The target is a chemotaxis protein from the Pseudomonas syringae group.

Target sequence: MEVNLSSEGKAAASSSSRDADIEQSGLPASVQKILKGIRELQRKIEETMDQLQKVLNDQSLDPEERRTKAAALQTVLSTLQAQVSNSTADLSSLMNSLKSSDSDKTKAGMLVLAKM

Starting nanobody (each chain is numbered sequentially): EVQLVESGGGLVQPGGSLRLSCAASGRLITLYLMAWYRQAPGKGRELVAGINLYNRTDYADSVKGRFTISRDNAKNTLYLQMNSLRPEDTAVYYCAASNTRSSHALTIKPSEFDYWGQGTLVTVSS

A model of the two together, with the target as the first chain:
Amino acid sequence: MEVNLSSEGKAAASSSSRDADIEQSGLPASVQKILKGIRELQRKIEETMDQLQKVLNDQSLDPEERRTKAAALQTVLSTLQAQVSNSTADLSSLMNSLKSSDSDKTKAGMLVLAKM
Amino acid sequence: EVQLVESGGGLVQPGGSLRLSCAASGRLITLYLMAWYRQAPGKGRELVAGINLYNRTDYADSVKGRFTISRDNAKNTLYLQMNSLRPEDTAVYYCAASNTRSSHALTIKPSEFDYWGQGTLVTVSS
């Protein structure tokens, strides 16, 4: 918990700090795993967005080179966005199969939207 | 410098369906919070639906379950599928884009949208 925020745990400490709310949610471990996966995809989207914006603003690139690099990053971004959608669908399916309460479904949804 | 052009509006009977398109040029829509707004005669603009960079979608309560927002990044196009249309859905529908990267459409005002299309008219009437 807060004592475990020190560097003694390896746990990609920044990710663990971000995911403490998931870990303290009371949701099943299988649900927590999907939620953490969704958050990792969201972080990759942010990184890809930053790279794309850097390429689009890089005046040292030829216009065609800028266009080519931007198109490649757009493909990665679109793939990550699709993976978030697929993982969100997987979350819904899992919670239905577990017969999760409406309250738990709302909680899970809010945990992934809180990042946004 | 993104330009937005809506299409797909028209006259439809109650209970019918329409699909609106918003073709974007100049910039990639995947970089923006995208939204559909509508304005009925004599009314202000109201949010209909939004989609952000993480594929989070948000809808006005009046359209939940009937409308679906989506985007096609390869075509740089935003869509609104409108089903079970009602007379109160009659309005000019606008596509809008905001530079606000970490927000979703329910948390920002129309004034925070930087780019707007010209609108497409949807009329739902017997």

All structures and binding effects here are inferred by computation, not measured.

## Variant 1: positions 52 and 54

The predicted outcome of N to D at position 52 with Y to S at position 54, both in CDR2, is a large loss of binding. In the starting design, N52 only grazes target M116, while Y54 rests against target Q42, I45 and M116 and hydrogen-bonds to E46. Losing that ring is a plausible cause, but the variant cannot be placed reliably on the target, and either replacement could be responsible.

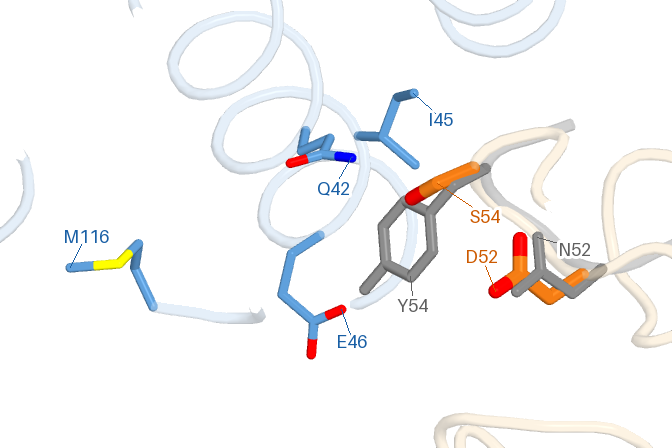
N to D at position 52 and Y to S at position 54, old side chains gray and new orange, with target Q42, I45, E46 and M116 in blue. Each close-up shows one of several predicted models, with close polar atoms joined by dashes; some don't hold up in repeat predictions, and the text doesn't count them.

## Variant 2: positions 30 and 103

Under T to Y at position 30 (CDR1) and S to A at position 103 (CDR3), predicted affinity rises sharply. T30 touches target L77 and hydrogen-bonds to Q81, whereas Y30 has no consistent partner, nor does either residue at 103. Binder Y32 gains target M49, but the contacts don't really explain the gain. Both replacements enter the working design.

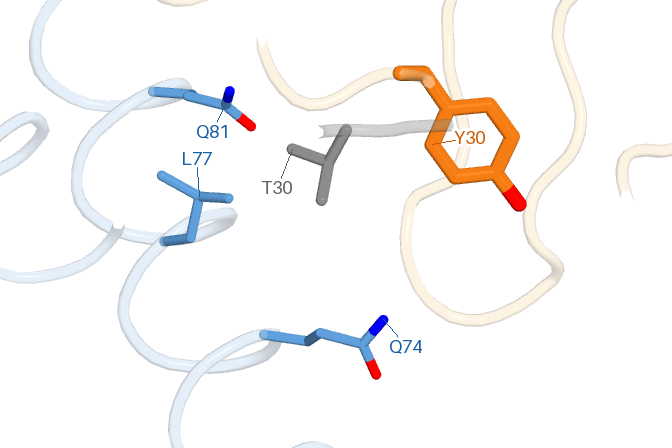
T to Y at position 30, beside target Q74, L77 and Q81.

## Variant 3: positions 54 and 56

With Y to P at position 54 and R to S at position 56, modelled affinity comes out far behind the working design. These CDR2 replacements remove the tyrosine bonded to target E46 and the arginine lying against target L113. Proline may also distort the loop, though no dependable binding arrangement emerges to check this.

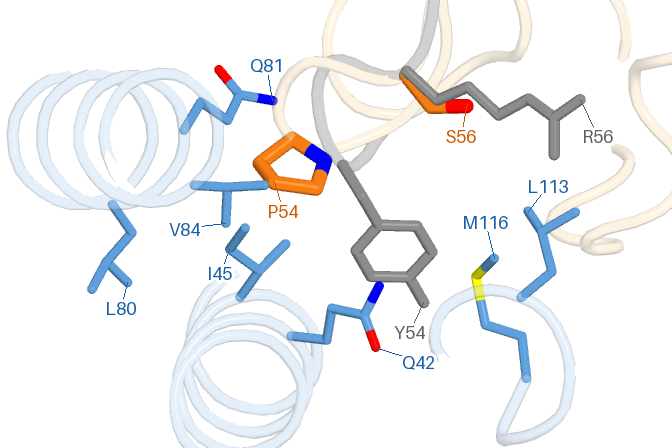
Y to P at position 54 and R to S at position 56, overlaid on the earlier pose near target Q42, I45 and L113.

## Variant 4: positions 31 and 53

Incorporating L to F at position 31 (CDR1) and L to P at position 53 (CDR2) is predicted to reduce affinity. L31 touches target M49 and L77, while F31 spreads across M49, L52, Q53 and L56. P53 keeps leucine's backbone hydrogen bond to target Q81 but loses I45. The cost of proline may outweigh the ring's broader packing.

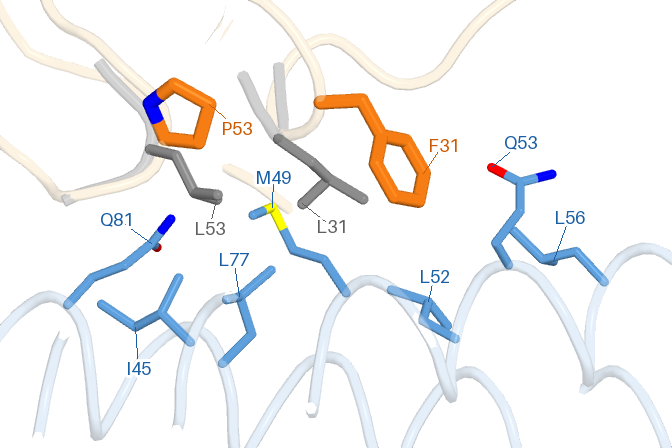
L to F at position 31 and L to P at position 53, with target I45, M49, L56 and Q81.

## Variant 5: position 52

Changing N to P at position 52 should make binding much weaker, and the model finds no convincing placement. Since N52 only brushes target M116, its value probably lies in shaping CDR2, which proline's constrained backbone could upset.

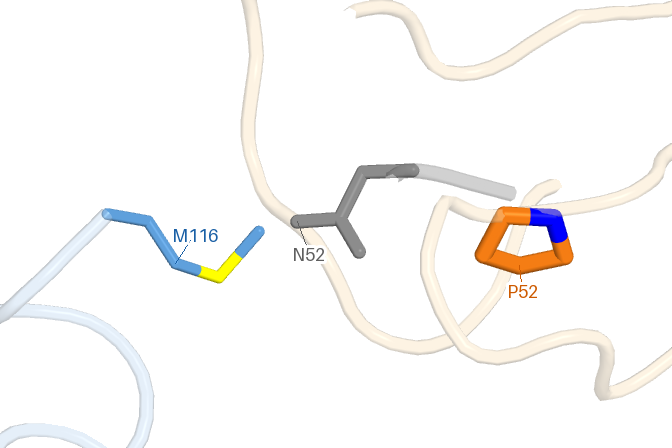
N to P at position 52, near target M116.

## Variant 6: position 56

The computed outcome of R to Y at position 56 is a gain in binding. Arginine leans on target L113, whereas tyrosine lies against target V84, T88, V112 and M116 and hydrogen-bonds to Q42. A ring tipped with a hydroxyl seems well suited to this largely nonpolar patch with a polar edge. Y56 joins the working design.

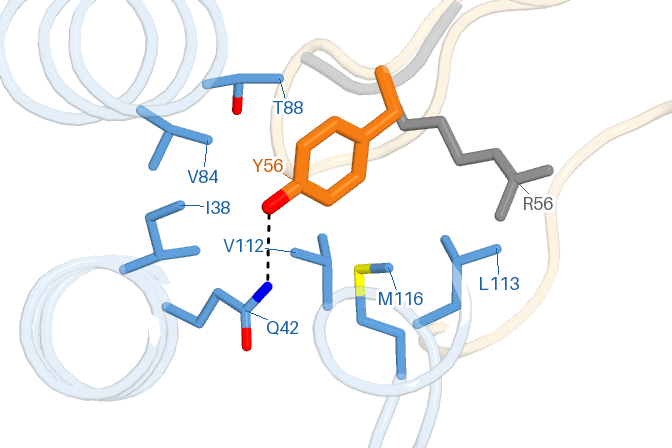
R to Y at position 56, among target Q42, V84, T88, V112, L113 and M116.

## Variant 7: positions 52 and 104

Under N to G at position 52 and H to A at position 104, expected affinity drops steeply. H104 in CDR3 sits against target L113, and neither new residue holds a contact. Lost packing, a floppier CDR2 or both could be responsible.

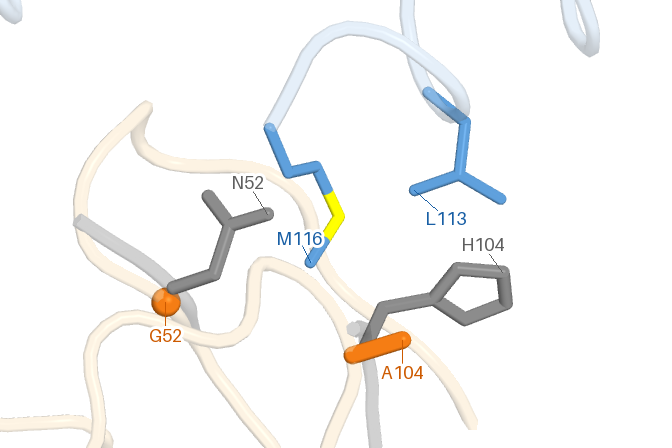
N to G at position 52 and H to A at position 104, with target L113 and M116.

## Variant 8: position 102

With S to K at position 102, predicted affinity comes out about even with the working design. The CDR3 serine skims target K115 and M116, and the longer lysine settles against M116 without apparent benefit. S102 stays.

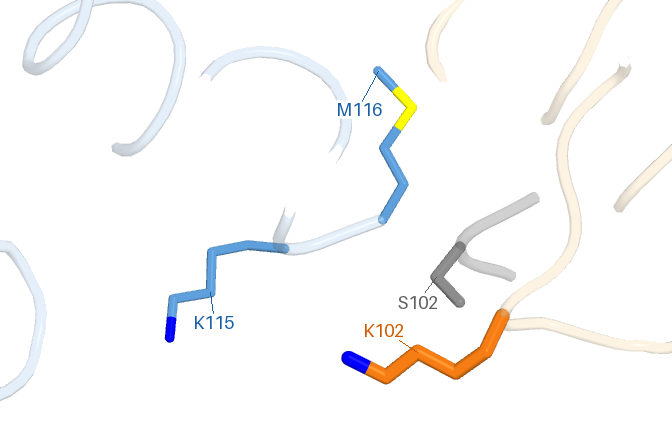
S to K at position 102, beside target K115 and M116.

## Variant 9: position 53

Incorporating L to F at position 53 is expected to reduce affinity greatly. Phenylalanine retains leucine's contacts with target I45, M49 and Q81, and adds packing against Q81. However, hydrogen bonds from binder Y54 to target E46 and from binder Y30 to target Q74, both present in the working design, disappear. The bulkier ring may push its neighbours out of place.

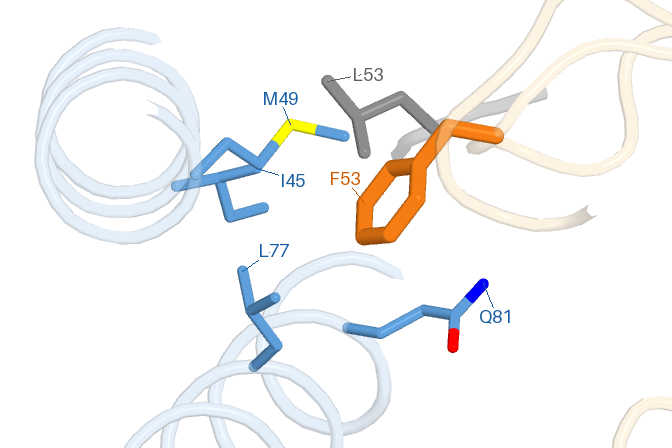
L to F at position 53, among target I45, M49, L77 and Q81.

## Variant 10: positions 30 and 31

Combining Y to T at position 30 with L to F at position 31 should tighten binding, the model predicts. Y30 by now contacts target M49, L52, Q74 and L77, and the restored threonine keeps M49, L77 and the hydrogen bond to Q74. L31 has no lasting contact here, whereas F31 covers target M49, L52, Q53 and L56, a mostly hydrophobic helix face.

Neither replacement is tested alone, but the result suggests proline is the liability in variant 4. Both are carried forward.

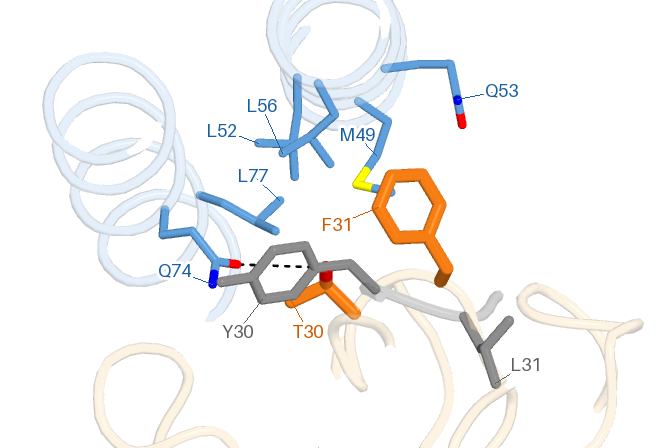
Y to T at position 30 and L to F at position 31, with target M49, L52, Q53, L56, Q74 and L77.

## Variant 11: positions 31 and 54

The modelled outcome of F to V at position 31 with Y to W at position 54 is a large loss of binding. Valine keeps only target M49 from phenylalanine's patch. Tryptophan still covers target Q42, I45 and E46 and adds M116, but hydrogen-bonds to the Q42 backbone instead of E46. Either change could be costly.

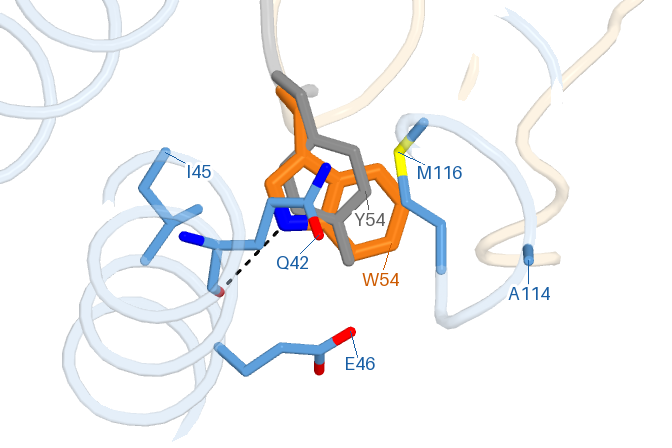
Y to W at position 54, near target Q42, I45, E46 and M116.

## Variant 12: positions 27 and 54

Under R to P at position 27 (CDR1) and Y to S at position 54, computed affinity falls a long way. Proline trades arginine's hydrogen bond to target Q53 for contact with L56. Serine bonds to target Q42 but gives up tyrosine's packing and its E46 bond. The binder also shifts, and its F31 loses target M49 and L52, so the disruption appears to spread.

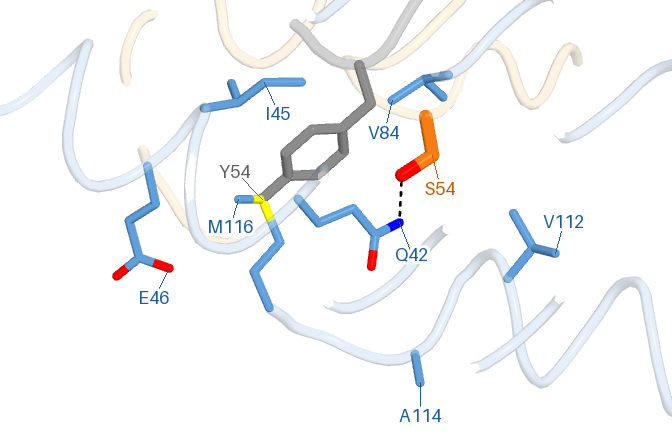
Y to S at position 54, with target Q42, I45, E46 and V84.

## Variant 13: positions 30 and 54

With T to V at position 30 and Y to S at position 54, predicted affinity lands far behind the working design. Valine resembles threonine in size but lacks its hydroxyl, and it keeps target L77 while losing M49 and the Q74 hydrogen bond. S54 makes only glancing contacts, and neighbouring binder L53 loses target I45. Both loops seem to lose grip.

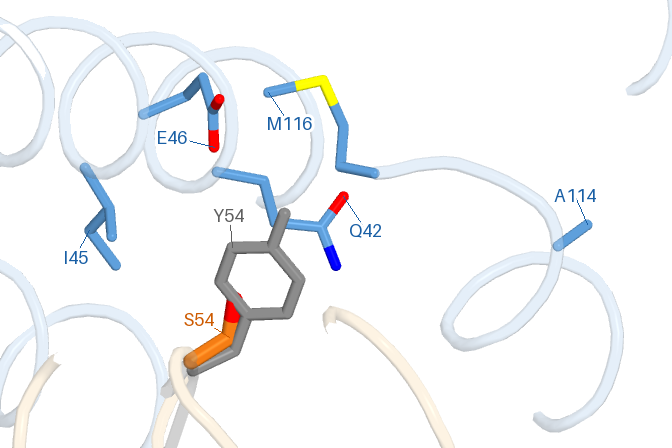
Y to S at position 54, near target Q42, I45, E46 and M116.

## Variant 14: position 53

Incorporating L to I at position 53 is predicted to reduce affinity. Isoleucine keeps target M49 and the backbone bond to Q81 but loses I45, and binder T30 loses its bond to target Q74. These side chains are isomers, so shape probably matters: branching nearer the backbone may fit less well.

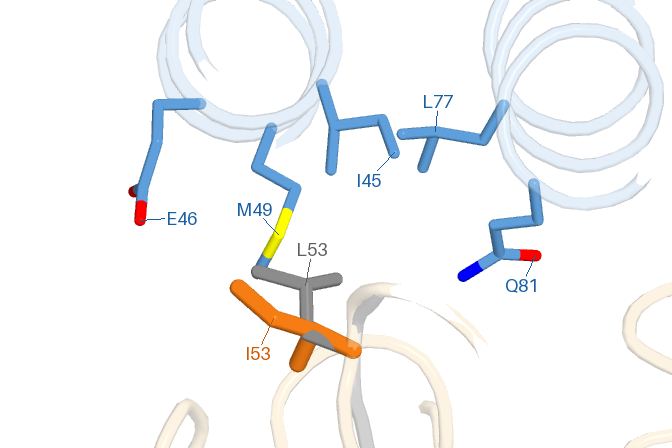
L to I at position 53, among target I45, M49 and Q81.

## Variant 15: position 28

Changing L to D at position 28 is expected to make binding much weaker. The CDR1 leucine nestles against target L52 and Q74, while aspartate finds no stable partner. Binder T30 also loses its bond to target Q74, and binder R101 its contact with target M49. A short, charged side chain likely prefers water to this partly nonpolar surface.

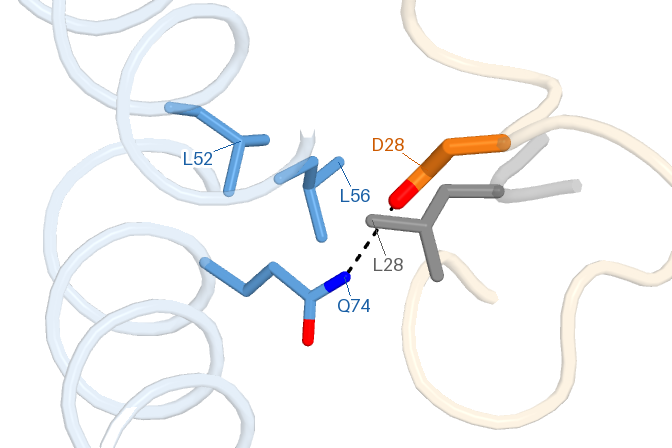
L to D at position 28, beside target L52, L56 and Q74.

## Variant 16: positions 31 and 54

The predicted outcome of F to R at position 31 with Y to V at position 54 is a large loss of binding. No trustworthy complex emerges, so the explanation rests on chemistry. Arginine would bring charge to the patch around target L52 and L56, and valine's side chain cannot hydrogen-bond to target E46.

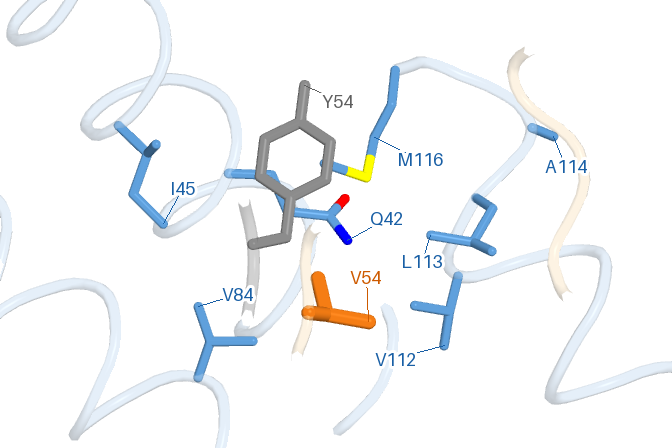
Y to V at position 54, with target Q42, I45, V84 and M116.

## What this target wants

The best design is variant 10, predicted to bind far better than the start. It carries L to F at position 31, R to Y at position 56 and S to A at position 103.

Final sequence: EVQLVESGGGLVQPGGSLRLSCAASGRLITFYLMAWYRQAPGKGRELVAGINLYNYTDYADSVKGRFTISRDNAKNTLYLQMNSLRPEDTAVYYCAASNTRSAHALTIKPSEFDYWGQGTLVTVSS

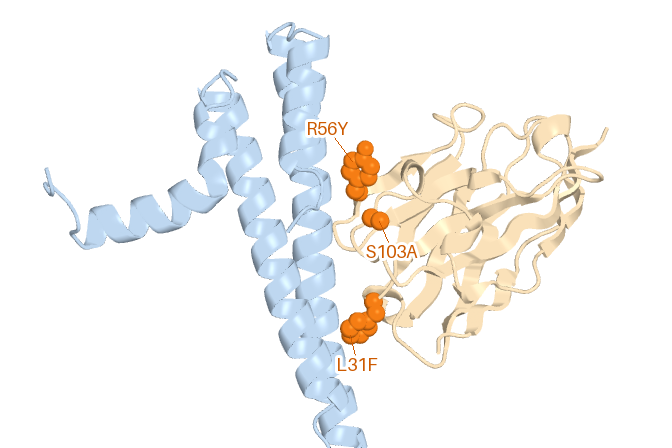
The final complex, target pale blue and binder pale orange, with side chains that differ from the start as orange spheres.

The predictions favor hydrophobic coverage of the target's helical surface: binder L28 against target L52, F31 across target M49, L52 and L56, and L53 against target I45 and M49. Polar contacts surround this core in the confidently modelled final complex. Binder Y54 and R101 engage target E46, binder T30 bonds to target Q74, and binder N55 and framework N73 both bond to target Q81.

At binder position 56, tyrosine is favored over arginine. It is the only replacement to improve predicted binding alone, although its contacts are not consistently retained in the final model. The contribution of A103 remains unresolved.

The predictions argue against aspartate at binder position 28, phenylalanine or isoleucine at 53, and proline at 52 through 54. They also favor keeping N52, despite its scant contact, and Y54: every variant replacing either fares far worse, though Y54 is never changed alone.